# Fitting an antibody to a rice phytocyanin domain

An arginine in a loop near the start of the phytocyanin domain of rice early nodulin-like protein 1 marks the site explored here, and both chains of an antibody Fv reach it. The variants below test substitutions around this site, each judged against the best design so far, called the template. All structures and effects come from a structural model, so they are plausible predictions that no experiment has checked.

Target sequence: YVFYAGGRDGWVVDPAESFNYWAERNRFQVNDTIVFLHDDEVGGSVLQVTEGDFDTCSTGNPVQRLEDVAAGRSVFRFDRSGPFFFISGDEDRCQKGQKLYIIVMA

Starting antibody: VH: QVQLQESGPGLVKPSQTLSLTCSFSGFSSPPDAISMGWIRQPSGKGLEWLAHITPRDRKYYNPSLKSRLTISKDTSKNQVSLKITSVTAADTAVYFCAHENDTNLSLDYWGQGTLVTVSS VL: DIQMTQSTSSLSASVGDRVTITCRASQSILGELNWYQQKPGKAVKLLIYYASHLQSGVPSRFSGSGSGTDYTLTISSLQQEDFATYFCQQSFRKSWTFGQGTKLEIK

Folding the sequences together gives this model.
Amino acid sequence: YVFYAGGRDGWVVDPAESFNYWAERNRFQVNDTIVFLHDDEVGGSVLQVTEGDFDTCSTGNPVQRLEDVAAGRSVFRFDRSGPFFFISGDEDRCQKGQKLYIIVMA
Amino acid sequence: QVQLQESGPGLVKPSQTLSLTCSFSGFSSPPDAISMGWIRQPSGKGLEWLAHITPRDRKYYNPSLKSRLTISKDTSKNQVSLKITSVTAADTAVYFCAHENDTNLSLDYWGQGTLVTVSS
Amino acid sequence: DIQMTQSTSSLSASVGDRVTITCRASQSILGELNWYQQKPGKAVKLLIYYASHLQSGVPSRFSGSGSGTDYTLTISSLQQEDFATYFCQQSFRKSWTFGQGTKLEIK
């Protein structure tokens, strides 16, 4: 399946519903795809990080930086089960709630 | 179960403002997390998107009609409303509200539609 | 702005036929295309989202395919209840642009 994190509003600092609550309403499986919609270029990057860096909003050593692949879209395919942690590339935006924790089922 | 119901005036005179209301219920999400919009269909014609409003109160309008359209959401009443100013006979149509799925962005629930006729 | 074109406005077919309905976008929409069924007196029904994903509760005789600008809806064995008007719609932009519709009629 394809999932748009935060729906039409996309990857924003102050979502109407927290990204973690949005994630809890969904079931993610291996080979599913998550899409992060970036409407503007201002601080809209997505980093995959460790659990520790997720908790601290540390942007210095990401697992990877998700590239904008087309038309303001960063795309990630889950190739394994287990936990995945995504944060804003801007620490202040991460601390304000631009972060997402997902558990992927086998 | 999810329900969407449009309500409108039925008949509107030219140059007046058309007001439509979509009442929604049965979503598991809170009312402020609901994305909703409006589509119309003139008799025997296709579907024309008008406007939609997102959970963050972002409002998107059909560019050809933008100056005449106002969409709003009242979460306390579980309602989304559309106003169309300066109506003409060309605004005669069935008006639908529809919900945009917050996961895949499809229009997964639609109301039954309400007919609005613009006539002298 | 993205225009969605359904070049065939109506099709005639019989129960049991395989039917294909086409939709073209004026630019690439990266598979972000949905299909809807409209019958008189009933709410419009979502059939397919993201080009090929079947909506829950929709019969498996419906399928979608395509990429880039060209998309198809296929009904593998037409049933009596499938006579309706079918619309494509792009979700790639913030607009909800629809094709003109294809009416499927009894032959």

Antibody residues carry HC or LC for the heavy or light chain, and residues without a chain label belong to the target. Numbering is sequential along each chain rather than following an antibody scheme.

At the start, target Arg8 forms a salt bridge with HC Glu100, rests against HC Leu105 and hydrogen-bonds to the CDR-L3 backbone. CDR-H3 also pairs its backbone with target Tyr4 and Gly7. On the flanks, CDR-H2 meets Asp9, while LC Glu32 engages Tyr4 and Arg73.

## 1. HC Thr103Ser + HC Asn104Phe

This pair of CDR-H3 substitutions leaves predicted binding essentially unchanged. HC Ser103 keeps the backbone bond to Tyr4 and trades threonine's packing on Phe3 for hydrogen bonds to Trp22 and Asn26. HC Phe104 covers Tyr1, Val2 and Phe3, whereas asparagine only grazed the target. Meanwhile, HC Arg56 rearranges and lets go of Val12 and Asp14, which may offset the gains. The starting design remains the template.

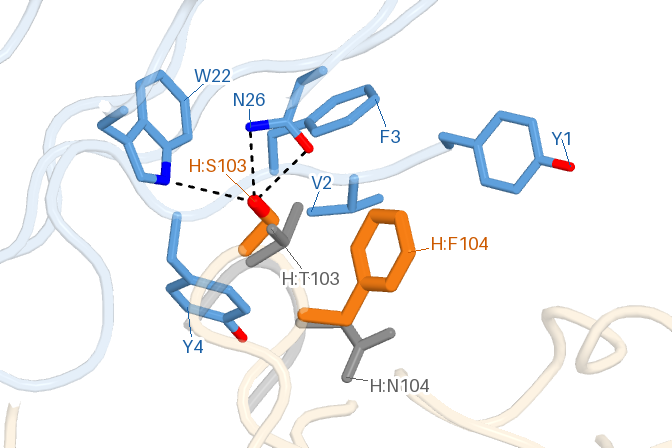
HC Thr103Ser + HC Asn104Phe beside target Tyr1, Val2, Phe3, Tyr4, Trp22 and Asn26, with old side chains in gray, new ones in orange and target residues in blue. Only one of the repeated predictions is pictured each time, with dashes for its possible hydrogen bonds; the text goes by what most predictions agree on, which may be fewer bonds.

## 2. HC Glu100Asp + LC Ser91Asp

With two aspartates placed around Arg8, predicted affinity stays about the same. Both form salt bridges to it, but the shorter HC Asp100 no longer packs against the arginine, and the backbone hydrogen bond from LC position 91 disappears. Extra charge pairing seems only to replace what is lost, and neither substitution is kept.

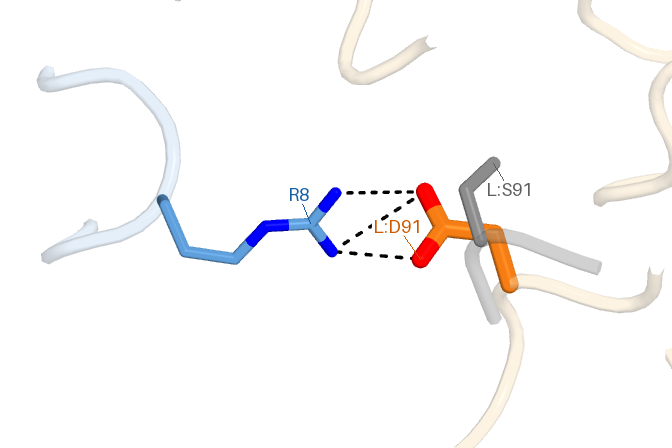
LC Ser91Asp next to target Arg8.

## 3. HC Arg56Tyr

Predicted binding is weaker with tyrosine at this CDR-H2 position. HC Arg56 lies against Asp9 and Val12, with hydrogen bonds to Asp9 and the backbone of Asp14. The tyrosine settles on Ala16 and Glu17 instead, and nearby HC Thr54 loses its hydrogen bond to Asp9. A flexible, positive side chain probably suits this acidic loop better, and the arginine stays.

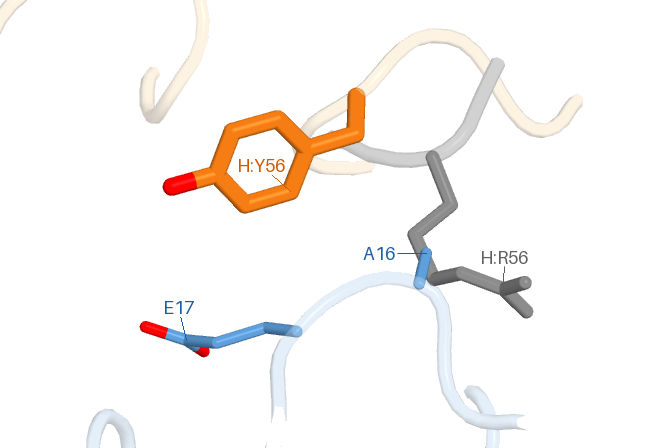
HC Arg56Tyr near target Ala16 and Glu17, with the old binder overlaid on the new pose.

## 4. HC Thr103Ser

On its own, this substitution is predicted to boost binding greatly. Removing threonine's methyl group gives up the Phe3 contact, but serine hydrogen-bonds to Asn26 and preserves the backbone pairing with Tyr4. HC Asp102 also packs against Trp22, and HC Arg56 gains a salt bridge to Asp14.

The smaller side chain may let the loop seat more closely and aim its hydroxyl better. The same serine brought no net gain in mutant 1, so its surroundings appear to matter. This mutant becomes the template.

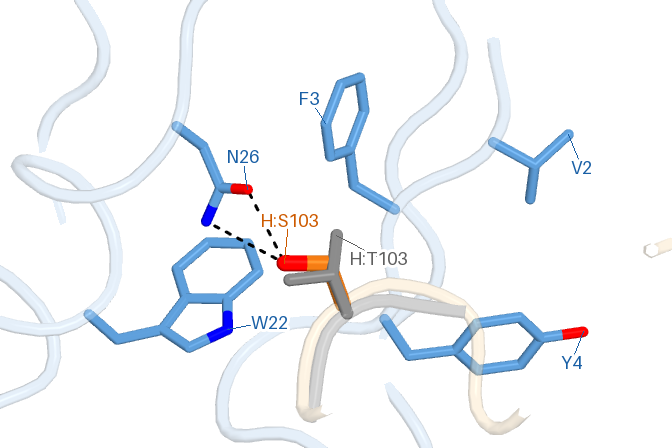
HC Thr103Ser among target Val2, Phe3, Tyr4, Trp22 and Asn26.

## 5. HC Ser29Ile

Isoleucine in CDR-H1 probably reduces predicted binding. HC Ser29 both touches and hydrogen-bonds to Arg25, on a target helix, and isoleucine retains only the packing. Elsewhere, HC Asp102 stops packing on Trp22, and LC Arg93 loses its backbone bond to Arg8. The branched side chain may nudge the pose unfavorably, and it is not carried forward.

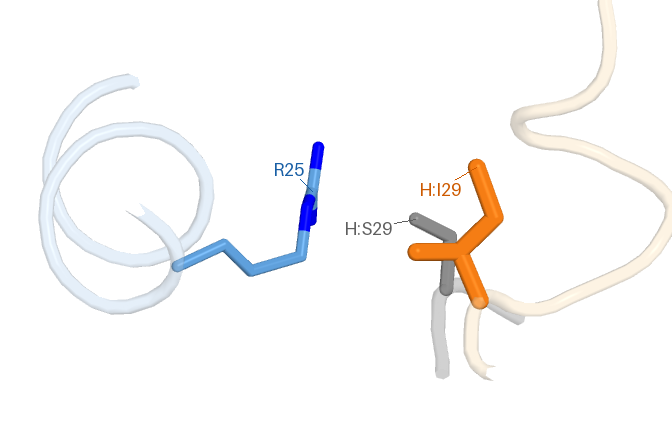
HC Ser29Ile beside target Arg25.

## 6. HC Ser29Pro

Predicted affinity increases with proline at the same position. It too lies against Arg25 without the hydrogen bond, so losing that bond cannot alone explain the isoleucine result. Both mutants also gain a salt bridge from HC Arg58 to Glu41. Proline's advantage may come from its ring holding CDR-H1 in a suitable shape. The template now carries HC Pro29 and HC Ser103.

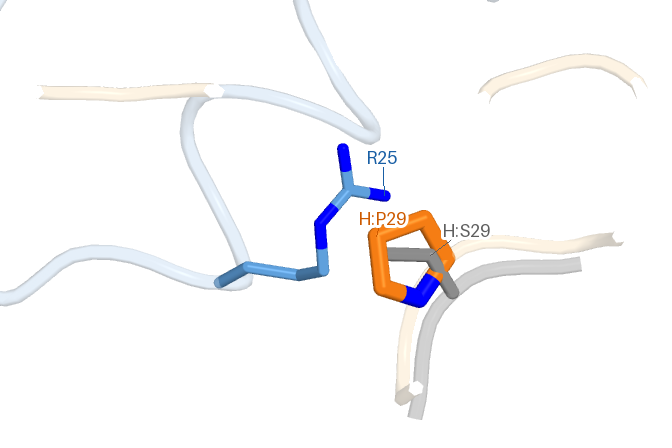
HC Ser29Pro beside target Arg25.

## 7. HC Asp102Val + HC Leu105Glu

Together, these CDR-H3 substitutions make predicted binding far weaker, and the model finds no reliable placement for the antibody. In the template, HC Asp102 forms a salt bridge with Arg25, and HC Leu105 nestles against Tyr4, Gly7 and Arg8. Valine removes a paired charge, while glutamate puts a charge where a hydrophobic side chain was packed. Either could be responsible, and both are dropped.

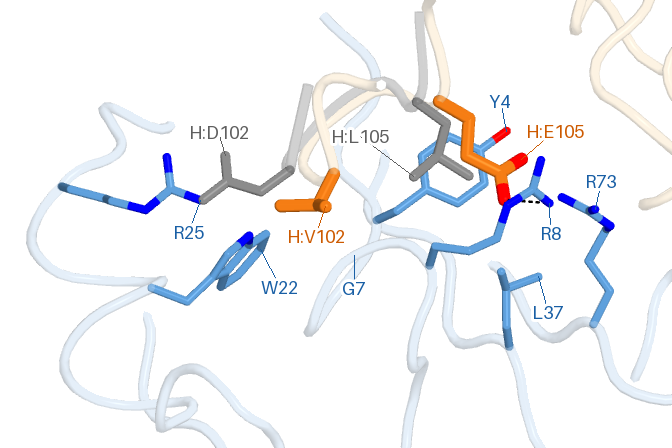
HC Asp102Val + HC Leu105Glu with target Tyr4, Gly7, Arg8, Trp22, Arg25, Leu37 and Arg73.

## 8. HC Asn104Ile

Predicted affinity decreases sharply with isoleucine here. Like the asparagine, it only brushes Val2 and Tyr4, so its own contacts do not explain the drop. Farther away, CDR-H1 gains packing on Glu17 and Arg25, while CDR-H2 loses contacts with Arg8 and Asp14. That pattern suggests a shifted pose, perhaps because a side chain branching so near the backbone reshapes CDR-H3. The template stands.

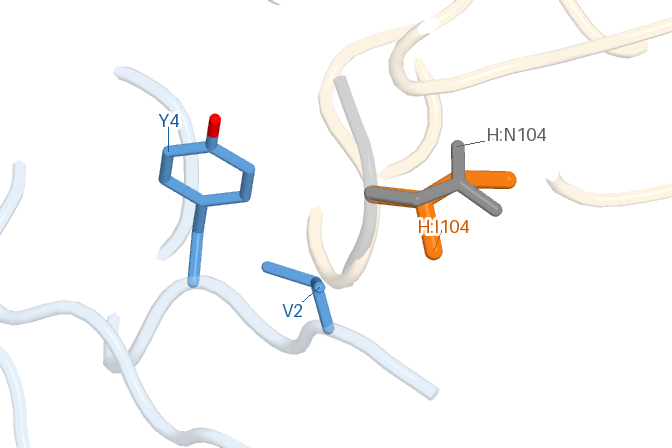
HC Asn104Ile near target Val2 and Tyr4.

## 9. HC Asp32Ser

Swapping this CDR-H1 aspartate for serine makes no appreciable difference to predicted binding. Either residue barely reaches Ala16, consistent with a peripheral position where charge matters little. Some CDR-H2 contacts reshuffle without net benefit, and the aspartate is retained.

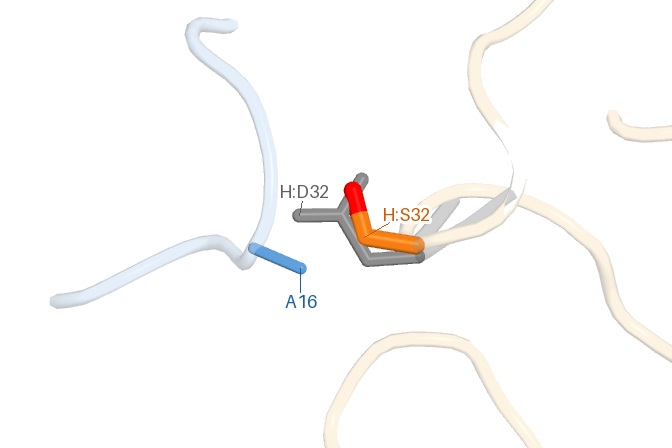
HC Asp32Ser near target Ala16.

## 10. HC Pro29Gln + LC Glu32Tyr

This mutant is predicted to diminish binding severely, and its bound geometry is uncertain. It removes the proline resting on Arg25, along with the CDR-L1 glutamate that hydrogen-bonds to Tyr4 and pairs with Arg73. Tyrosine cannot supply that salt bridge, and glutamine may loosen CDR-H1, but their effects cannot be separated. Neither enters the template.

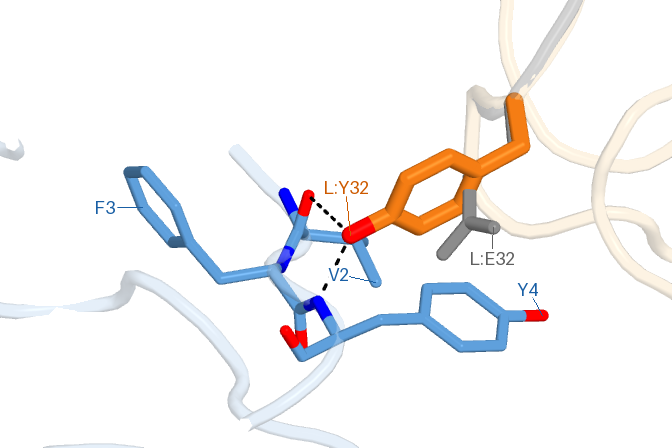
LC Glu32Tyr with target Val2, Phe3 and Tyr4, the old binder superimposed on the new pose.

## 11. HC Ser103Val

Valine at this position reduces predicted binding. It keeps the backbone bond to Tyr4 and restores the Phe3 packing seen with threonine, but has no hydroxyl to offer Asn26. Threonine and valine share a branched shape and both rank below serine, suggesting that a small hydrogen-bonding group is worth more here than hydrophobic contact. Serine stays.

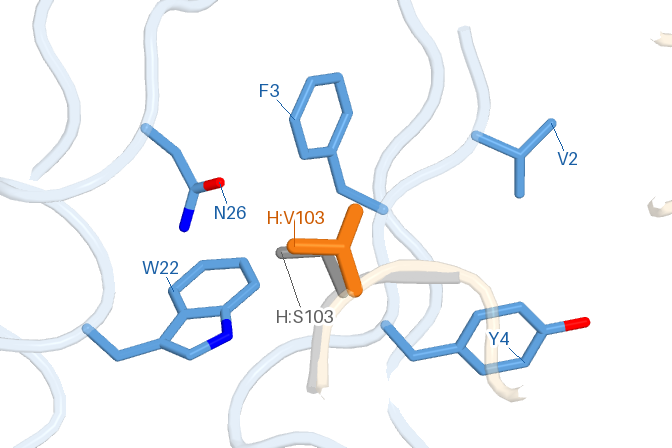
HC Ser103Val among target Val2, Phe3, Tyr4, Trp22 and Asn26.

## 12. HC Leu105His

Predicted binding is much weaker after this single substitution, with no dependable pose to inspect. Leucine fits against Tyr4, Gly7 and Arg8 at the center of the site, where a flat, more polar histidine probably cannot reproduce its packing. Losing the leucine could therefore have contributed in mutant 7 too. The template keeps HC Leu105.

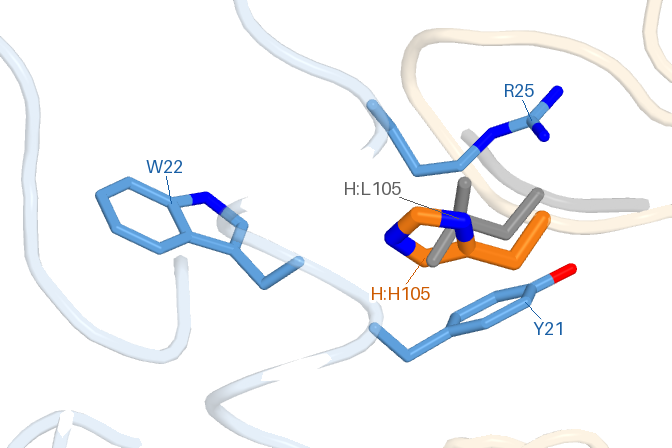
HC Leu105His with target Tyr21, Trp22 and Arg25, the old binder overlaid on the new pose.

## 13. HC Asp102His

With histidine in place of this aspartate, predicted affinity decreases. The hydrogen bonds to Gly7 and Trp22 survive, and a close approach of like charges at Glu17 gives way to a hydrogen bond. However, the salt bridge to Arg25 is lost, as are those from CDR-H2 to Asp14 and Glu41. These losses appear to outweigh the relief from repulsion, so the aspartate remains.

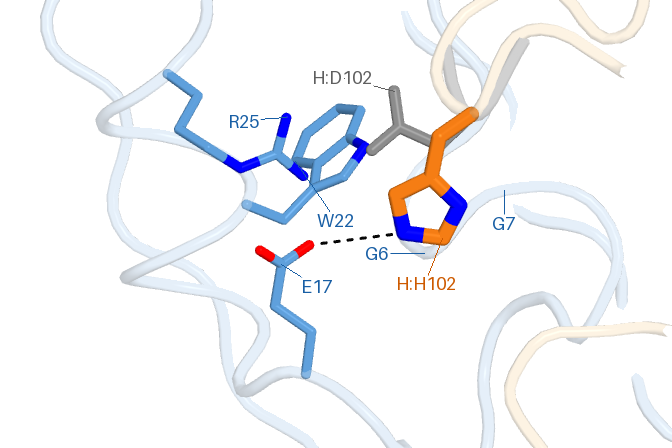
HC Asp102His with target Gly6, Gly7, Glu17, Trp22 and Arg25.

## 14. HC Ser103Leu + HC Leu105Ile

Predicted binding is greatly reduced for this pair, and the model cannot settle on a trustworthy complex. HC Leu103 adds bulk and removes the hydroxyl that bonded to Asn26. HC Ile105 remains hydrophobic but branches closer to the backbone, which could spoil the fit against Tyr4, Gly7 and Arg8. The loss cannot be assigned to either alone, and both are set aside.

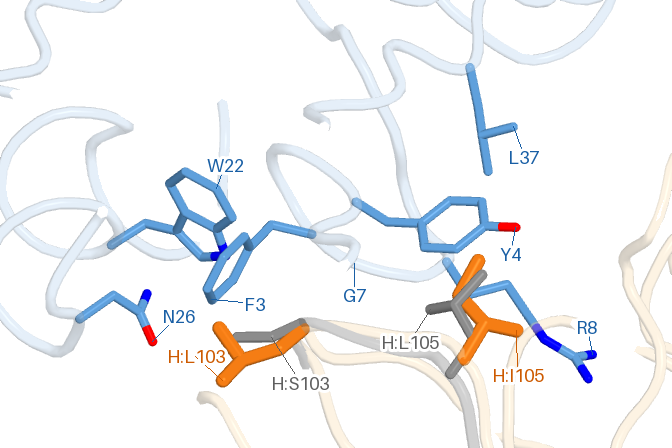
HC Ser103Leu + HC Leu105Ile with target Phe3, Tyr4, Gly7, Arg8, Trp22, Asn26 and Leu37.

## 15. HC Asn104Phe + LC Lys94Asn

Predicted binding is slightly improved by these substitutions in CDR-H3 and CDR-L3. Both replace residues that scarcely reach the target: HC Phe104 now lies across Tyr1, Val2 and Phe3, and LC Asn94 hydrogen-bonds to Arg8. In addition, HC Ser103 bonds to Trp22 and LC His53 meets Tyr1. Neither substitution is tested alone, so the modest gain belongs to the pair, and both are kept.

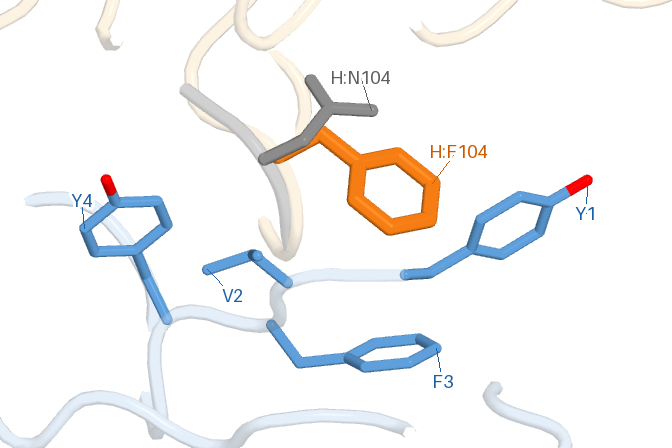
HC Asn104Phe beside target Tyr1, Val2, Phe3 and Tyr4.

## What this target wants from a binder

Mutant 15 is the best design of the series. It combines HC Ser29Pro + HC Thr103Ser + HC Asn104Phe + LC Lys94Asn, has a confidently modelled interface, and is predicted to bind far more strongly than the starting antibody.

Final antibody: VH: QVQLQESGPGLVKPSQTLSLTCSFSGFSPPPDAISMGWIRQPSGKGLEWLAHITPRDRKYYNPSLKSRLTISKDTSKNQVSLKITSVTAADTAVYFCAHENDSFLSLDYWGQGTLVTVSS VL: DIQMTQSTSSLSASVGDRVTITCRASQSILGELNWYQQKPGKAVKLLIYYASHLQSGVPSRFSGSGSGTDYTLTISSLQQEDFATYFCQQSFRNSWTFGQGTKLEIK

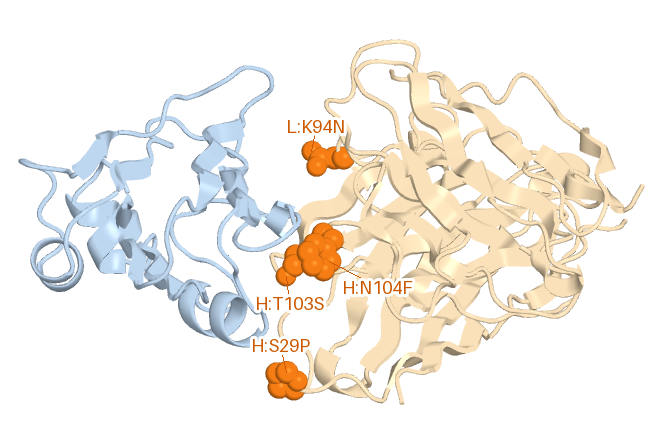
The whole final complex, with the target in pale blue, the antibody in pale orange and side chains that differ from the start as orange spheres.

The predictions favor an interface carried by CDR-H3, with its backbone paired to target Tyr4 and Gly7. The clearest preferences are a small serine at HC 103 to reach Asn26, leucine at HC 105 against Tyr4, Gly7 and Arg8, and aspartate at HC 102 facing Arg25. An acidic residue at HC 100 pairs with Arg8, though surrounding that arginine with aspartates brings no predicted gain.

Around this core, the model prefers proline at HC 29 and arginine at HC 56 along the acidic loop. Phenylalanine at HC 104 together with asparagine at LC 94 adds a little. LC Glu32 looks worth keeping for its contacts with Tyr4 and Arg73, although it is only changed as part of a pair.

The predictions argue against branched or larger side chains at HC 103, isoleucine at HC 104, polar replacements at HC 105, and giving up the charges at HC 56 and HC 102.